# Residue replacements in a nanobody against a bacterial nitroreductase domain-containing protein

The target is a bacterial nitroreductase domain-containing protein.

Target sequence: MSADSSAVVDQIIRDRRTTKVLAPEPLDVPAERDWTELFEDAAWAPFHRPADASHRQGSLDGIMPWRFHVLNAKLCRELREALADREAGKIRDMLASADLLVLATWLPNPAEVSSPNLYAGSLENMEHIAAASCAIQNVLLAATARNIPNYWSSGGVLRSVDVAERLGISPAEILLGAIFLFPEQTGEGVQVVHSKLRDQRTPLPSWVHTIEEIAAVS

Starting nanobody, numbered sequentially: QVQLVESGGGLVQPGGSLRLSCAASGSISRFLYVGWYRQAPGEQRESVASMSWNGGTNYADSVKGRFTISRDNAKNTVALQMNSLKPEDTAVYYCHAVRIDYYRAQEYWGQGTQVTVSS

A model of the two together, with the target as the first chain:
């Protein structure tokens, strides 16, 4: 670690903000960019358990309990067209502007799956969701450090079985986030929207409790 | 919406064979699981055979070695080959499938087809 690394880390963490770039019409596809460093940073997320063996039978067989399905800008524009007949909300306009889309999934243990629940509420699945969330957060921080506007969407229409089929996403993967990376600069007619909740963070005493003593139990 | 329609049930003598088929109105390649349940009169519905998205199979102990589940993704069908049938296999057999869509696990059931093994 270099000197002053804590100040750099604090700056990046605090600078990360939800940023939606909404284009009514598709933006030009940018020149090819190498995203490898963002994915390498995501790979260093902590995880408590390896993915179940059932998720490791194909070519996408990583030990981590997450998968990234990545669309470049050209494919984002094509997906926008493929979804023209669907209710997509702001997703449509973000597919028009994105330089990259990462569909980040997590891998449930193949225990019990009961309608309507997506997954069993087990410690193992909670740990897998947490690990995948750490990988996503690493991407957001790495993007922020590179001045790349970014957004973790819950995914909307991108969670549909139709999209999973089109993109070859395993039916056993569960979307955790649609991570949009946008161009730093945009032209006229493109709307940039930030999260309203950013400014509603409550003070430390509302969620940090310093333990002053450990109570005796009978 | 996916509809499942069973066929191939009927009356058969002990030791005989039947092949059940389940036609799906949509792509079966997207199901997390497909399979067969059965329910005899006065009994609870029980799992008979299932096939996971990656081709793994599971069978009830009472049918292992006699029943075989298969699927044909091109025809959107799931089949249950039932050999060496016994009177205790008499039941209504239901096609069952589960997939994940948006925020829910969606479960689908067929109407059922009667299998009767009479001695």
């Amino acid at each position: 670690m270099s000197a002053d690394s804590s100040a750099v880390v604090d700056q990046i963490i605090r600078d990360r903000r939800t940023t939606k770039v909404l284009a009514p019409e598709p933006l030009d596809v940018p020149a090819e960019r190498d995203w490898t460093e963002l994915f390498e940073d995501a790979a260093w997320a902590p995880f408590h358990r390896p993915a179940d063996a059932s998720h490791r039978q194909g070519s996408l067989d990583g030990i981590m309990p997450w998968r990234f399905h990545v669309l470049n800008a050209k494919l984002c524009r094509e997906l926008r067209e493929a979804l023209a007949d669907r209710e997509a909300g702001k997703i449509r306009d973000m597919l028009a502007s994105a330089d990259l889309l990462v569909l980040a999934t997590w891998l449930p243990n193949p225990a019990e799956v009961s309608s309507p629940n997506l997954y069993a509420g087990s410690l193992e699945n909670m740990e897998h969701i947490a690990a995948a969330s750490c990988a996503i957060q690493n991407v957001l921080l790495a993007a922020t450090a590179r001045n790349i506007p970014n957004y973790w969407s819950s995914g909307g229409v991108l969670r549909s079985v139709d999209v999973a089929e089109r993109l070859g996403i395993s039916p056993a993967e569960i979307l955790l986030g649609a991570i949009f990376l946008f161009p730093e600069q945009t032209g006229e007619g493109v709307q940039v929207v930030h999260s309203k909740l950013r400014d509603q963070r409550t003070p430390l005493p509302s969620w940090v409790h310093t333990i002053e003593e450990i109570a005796a139990v009978s | 919406q996916v509809q499942l329609v069973e066929s191939g049930g009927g009356l058969v003598q002990p030791g005989g064979s039947l092949r059940l088929s389940c036609a799906a109105s949509g792509s079966i390649s997207r199901f997390l699981y497909v399979g067969w349940y059965r329910q005899a009169p006065g009994e609870q519905r029980e799992s008979v055979a299932s096939m996971s998205w990656n081709g793994g199979t599971n069978y009830a102990d009472s049918v292992k070695g006699r029943f075989t589940i298969s699927r044909d993704n091109a025809k959107n069908t799931v089949a249950l080959q039932m050999n060496s049938l016994k009177p205790e296999d008499t039941a209504v057999y239901y096609c069952h499938a589960v997939r994940i869509d948006y925020y829910r696990a969606q479960e689908y059931w067929g109407q059922g087809t009667q299998v009767t093994v009479s001695s």

All structures and binding effects here are computed; none is measured.

## F31I and D101N

Q: How do F31I and D101N affect the starting design?

A: Predicted affinity falls sharply, and no reliable pose emerges. Originally, F31 in CDR1 grazes target P171, while D101 in CDR3 hydrogen-bonds to the backbone of target V161. Either replacement could be responsible.

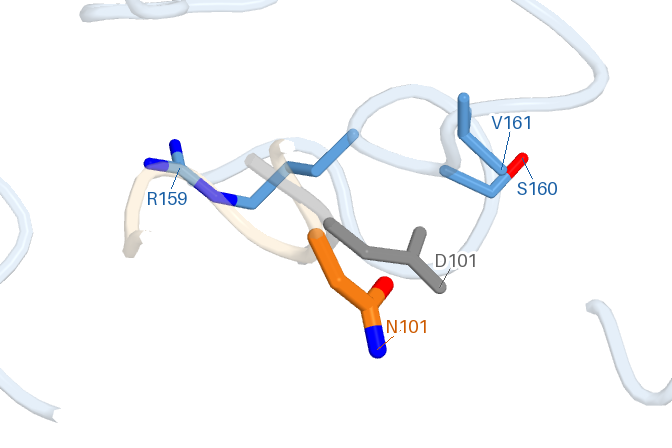
D101N overlaid on the earlier pose, with the old side chain gray, the new orange, and target R159, S160 and V161 blue. Throughout, dashed lines are the polar contacts of just the one model drawn; the discussion ignores those that don't recur across predictions.

## R30K and F31Y

Q: What follows from R30K with F31Y?

A: The variant is predicted to bind far worse and cannot be placed confidently. R30 lies against target V161, A164, E165 and P171, contacts that lysine may not reproduce, though F31Y could also contribute.

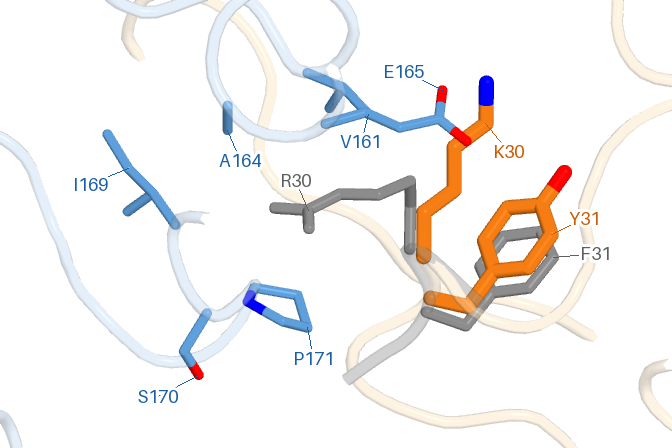
R30K and F31Y near target V161, E165 and P171.

## Y103D and A105L

Q: What do Y103D and A105L do in CDR3?

A: Predicted affinity rises, making this the running best. Like tyrosine, D103 contacts target R159, but it adds a salt bridge. L105 trades alanine's backbone hydrogen bonds for wider contact with target S115, N117 and L118. Either gain may matter.

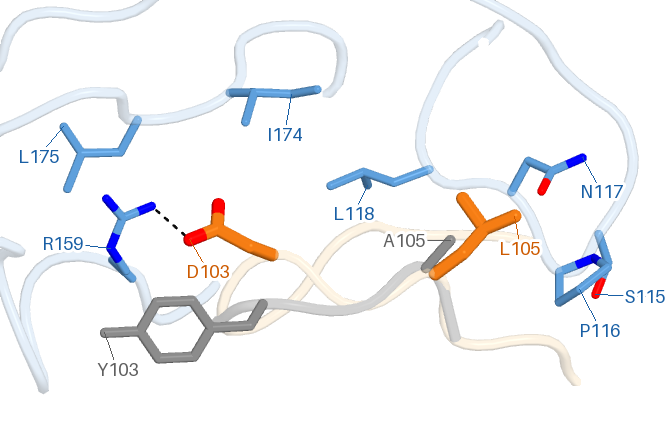
Y103D and A105L with target S115, L118 and R159.

## R30K and L105F

Q: How does R30K fare alongside L105F?

A: Predicted binding is far worse, with no dependable pose. R30K is again suspect, but phenylalanine might also be too bulky beside target S115, N117 and L118.

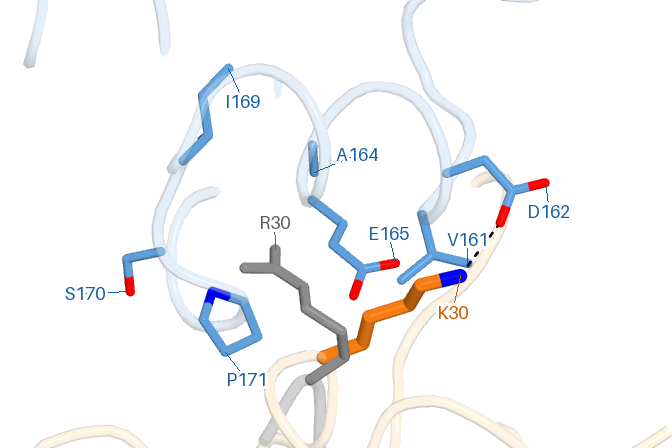
R30K beside target V161, E165 and I169.

## D103G

Q: What happens when D103G removes a side chain?

A: It is predicted to impair binding. Glycine loses the salt bridge and hardly reaches target R159, suggesting that a side chain here is useful.

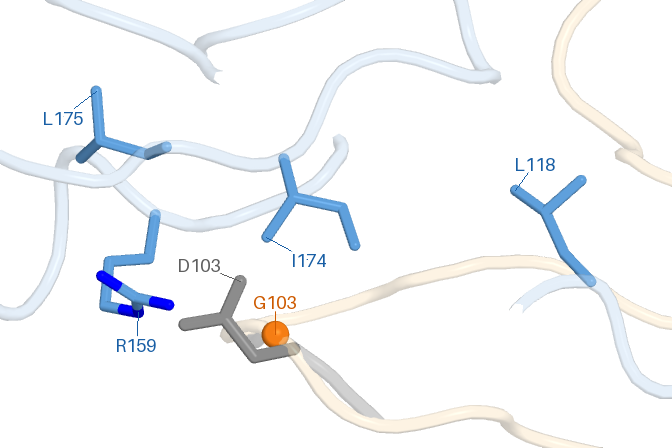
D103G near target L118 and R159.

## S52N and W53T

Q: How does CDR2 respond to S52N and W53T?

A: Predicted affinity falls steeply, leaving the pose uncertain. In the running best, S52 only brushes target E112, whereas W53 spans target S54, H55, A111, P171 and A172. Threonine probably cannot cover that surface.

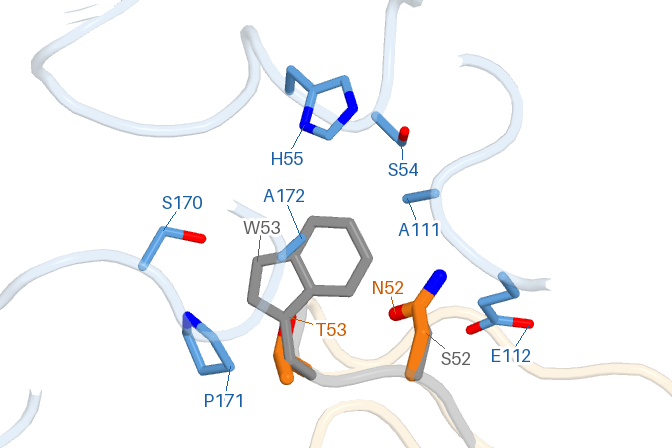
S52N and W53T overlaid on the earlier pose, near target E112, P171 and A172.

## Y102E and L105Q

Q: What comes of pairing Y102E with L105Q?

A: The pair is predicted to impair binding severely, and no convincing pose remains. Y102 hydrogen-bonds to target R86 and rests against target V157 and S160, while L105 meets target L118. Both replacements give up nonpolar surface, a possible cause.

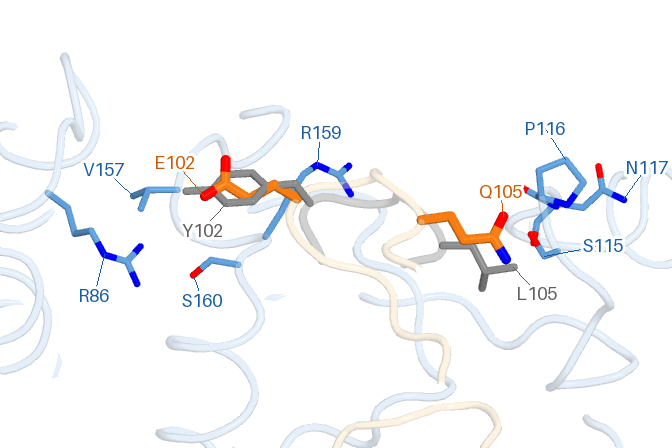
Y102E and L105Q with target R86, S115 and V157.

## R30M

Q: What is the effect of R30M alone?

A: It is predicted to improve binding and is carried forward. Methionine loses arginine's hydrogen bond to the target I169 backbone but still touches target V161, A164, E165 and P171. Binder S27 and S29 gain hydrogen bonds to target E165. A flexible, uncharged chain seems to suit this largely nonpolar patch.

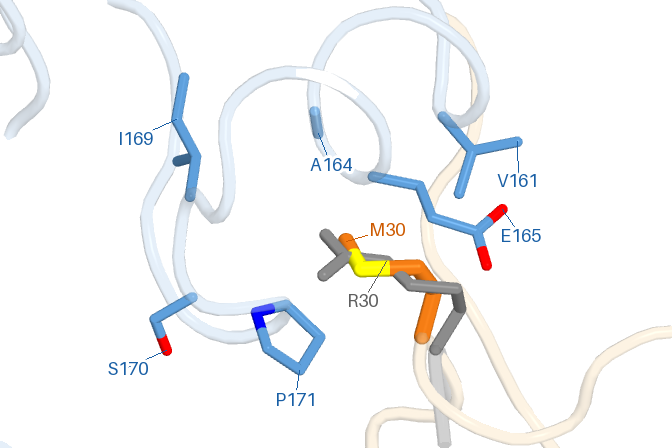
R30M among target V161, A164, E165 and P171.

## F31L and L32V

Q: How do the smaller side chains of F31L and L32V perform?

A: Predicted affinity falls. Position 31 still only skims target P171. Position 32 shifts from target A111, E112 and A172 to V113 and P171, and binder S29 loses its hydrogen bond. Leucine's longer reach at 32 may matter.

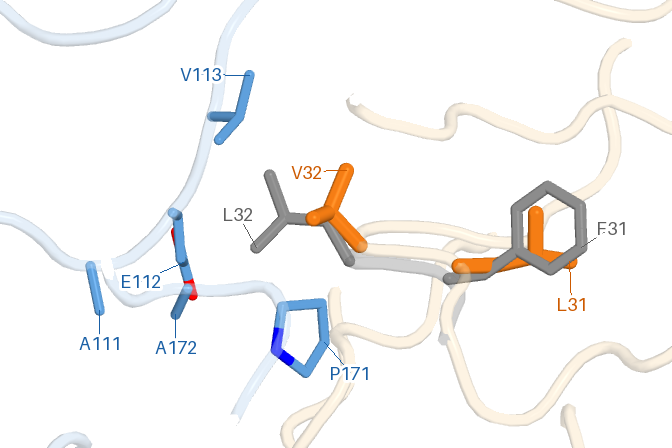
F31L and L32V near target V113, P171 and A172.

## D101Y and D103I

Q: What if D101Y and D103I replace both CDR3 aspartates?

A: The variant is predicted to bind much worse. Y101 makes no lasting contact, and I103 leaves target R159 for target L118 and Y119. Between them, binder Y102 loses its hydrogen bond to target R86, suggesting that the loop is displaced.

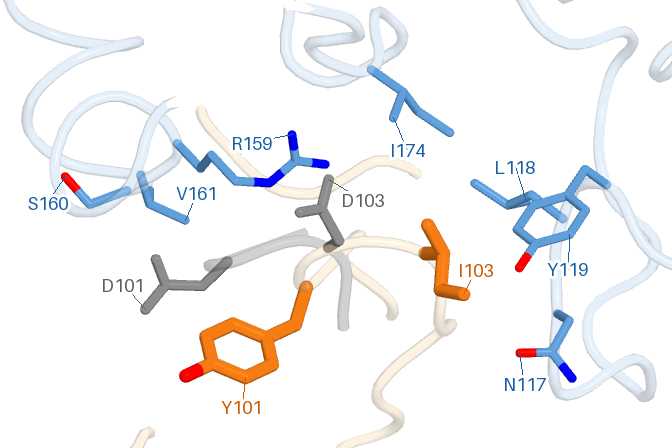
D101Y and D103I with target L118, Y119, R159 and V161.

## W53A and N54Y

Q: What results when W53A and N54Y move the aromatic side chain along CDR2?

A: Predicted affinity drops. Of tryptophan's contacts, A53 retains only target P171. Binder Y54 reaches target S54, H55, S170 and A172, apparently without making up the loss.

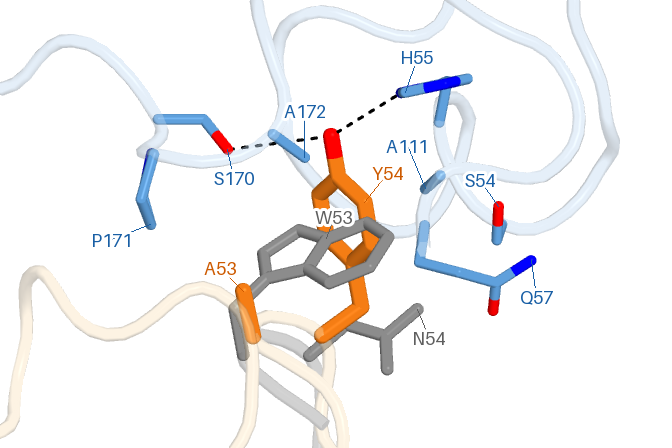
W53A and N54Y beside target H55, S170 and P171.

## M30L and D101W

Q: How does M30L with D101W compare with the running best?

A: It is predicted to bind far worse, with no trustworthy pose. Both original residues touch target V161. Branched leucine or bulky tryptophan may fit poorly there, but their effects cannot be separated.

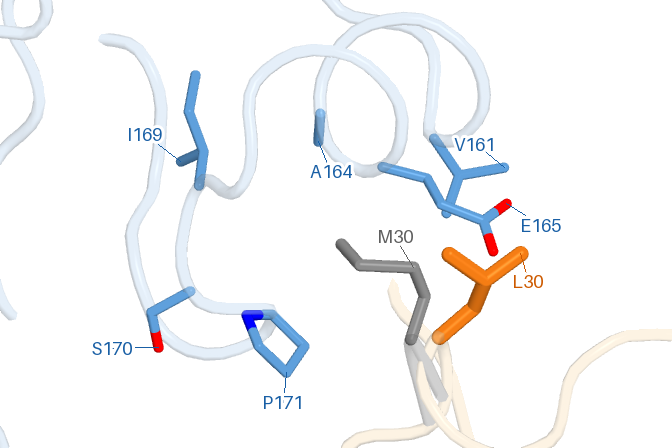
M30L overlaid on the earlier pose, near target V161, A164 and P171.

## S52N and W53T with M30 present

Q: What do S52N and W53T do now that the binder carries M30?

A: They are again predicted to impair binding, though less severely. N52 loses serine's hydrogen bond to target E112, and T53 touches only target P171, consistent with a need for a large side chain at 53.

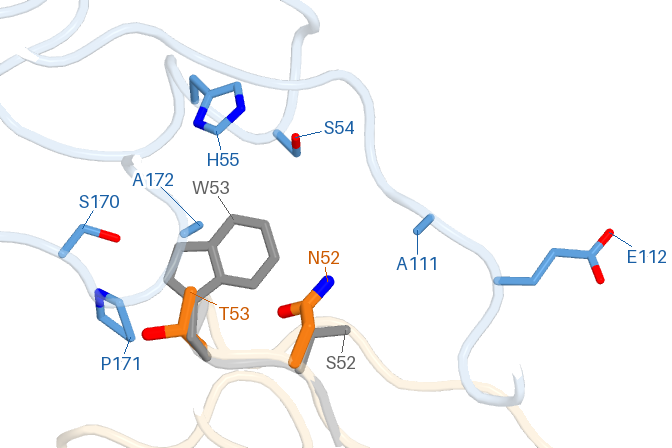
S52N and W53T near target E112, S170 and P171.

## S27D

Q: How does S27D affect binding?

A: Predicted affinity is about unchanged, and S27 stays. Aspartate exchanges a hydrogen bond to target E165 for contact between like charges. New contacts by binder W53 and L105 may offset the repulsion.

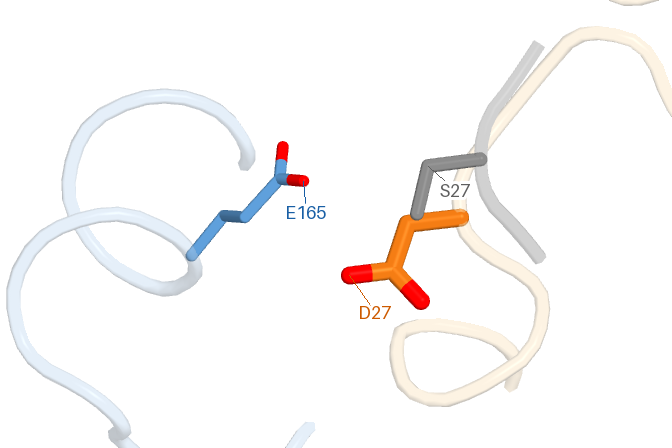
S27D beside target E165.

## D103H and L105Q

Q: Where do D103H and L105Q lead?

A: Predicted affinity falls. H103 hydrogen-bonds to target R159 in place of the salt bridge. Q105 swaps leucine's close fit for hydrogen bonds to the backbone of target V113 and N117, which may not repay the cost of shedding water.

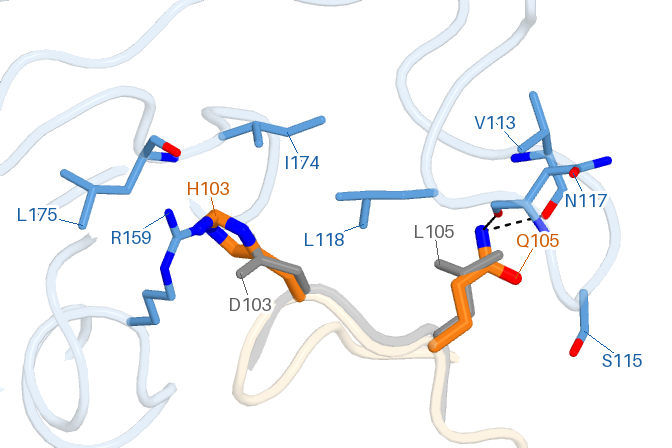
D103H and L105Q with target V113, N117 and R159.

## S52R

Q: What does the positive charge of S52R do?

A: Predicted binding holds level, so S52 remains. A salt bridge replaces the hydrogen bond to target E112, and the contacts do not explain why this brings no gain.

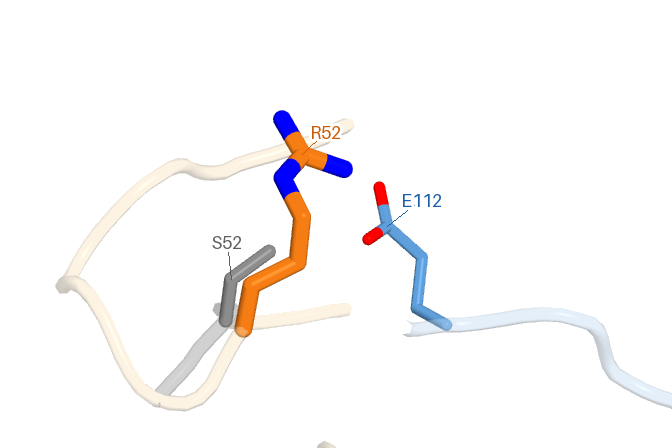
S52R beside target E112.

## S29K and D103N

Q: What is the outcome of S29K with D103N?

A: The variant is predicted to bind better and becomes the running best. K29 loses serine's hydrogen bond to target E165 and scarcely meets the target. N103 gives up the salt bridge but stays against target R159 and hydrogen-bonds to the target L175 backbone. That bond may help, although neither replacement is tested alone.

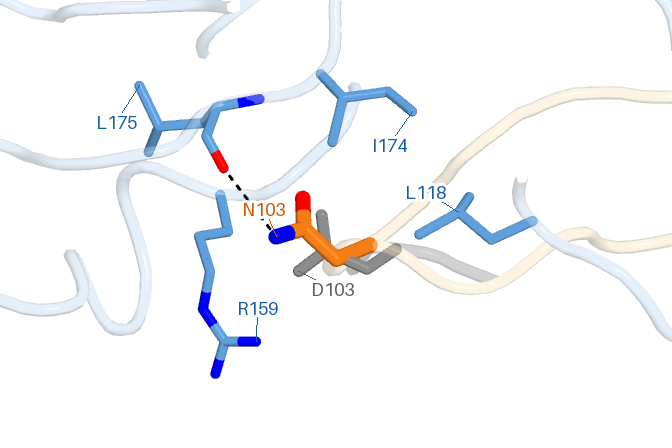
D103N near target R159 and L175.

## K29D

Q: What happens when K29D reverses the charge?

A: Predicted affinity stays about the same, and K29 is kept. Aspartate sits near the like-charged target E165, which lysine only grazed, so charge here appears to matter little.

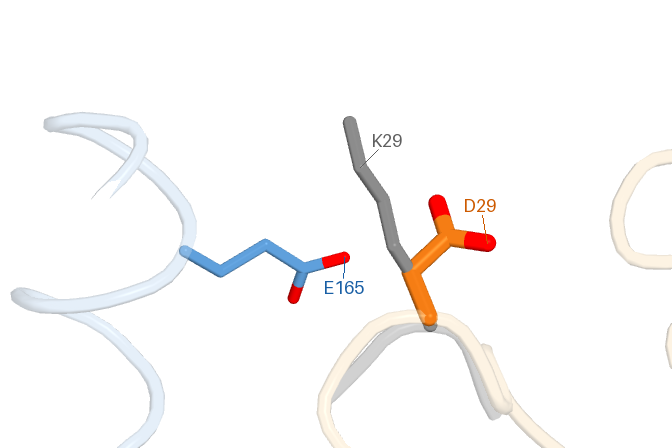
K29D beside target E165.

## The overall best design

The best design carries S29K, R30M, Y103N and A105L relative to the start. It is predicted to bind far better, with a confidently modelled interface.

Final sequence: QVQLVESGGGLVQPGGSLRLSCAASGSIKMFLYVGWYRQAPGEQRESVASMSWNGGTNYADSVKGRFTISRDNAKNTVALQMNSLKPEDTAVYYCHAVRIDYNRLQEYWGQGTQVTVSS

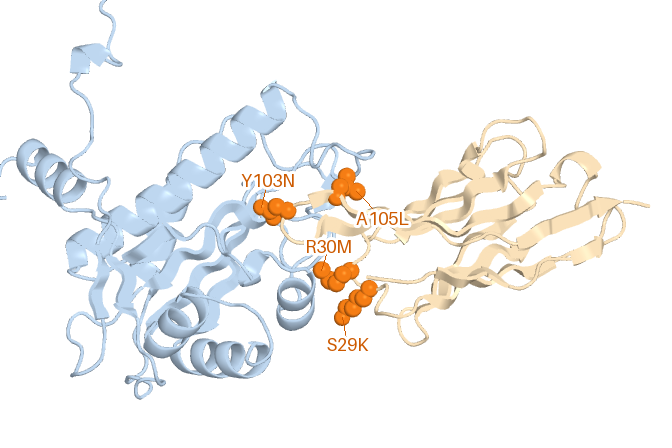
The final complex, with the target pale blue, the binder pale orange and the changed side chains as orange spheres.

## What this target wants from a binder

The predictions favor methionine at binder position 30, against target V161, A164, E165 and P171, and a broad tryptophan at 53, over target S54, A111, P171 and A172. In CDR3, they favor aspartate at 101 for the target V161 backbone, tyrosine at 102 for target R86 and V157, and a compact polar residue at 103 beside target R159, where a salt bridge appears optional. Leucines at 32 and 105 add nonpolar contact.

Binder positions 27, 29 and 52 tolerate the charges tried. The predictions disfavor glycine at 103, and also variants with lysine at 30, small residues at 53, aromatics at 101, glutamate at 102 or glutamine at 105. Only the glycine is tested alone, so the other warnings are less certain.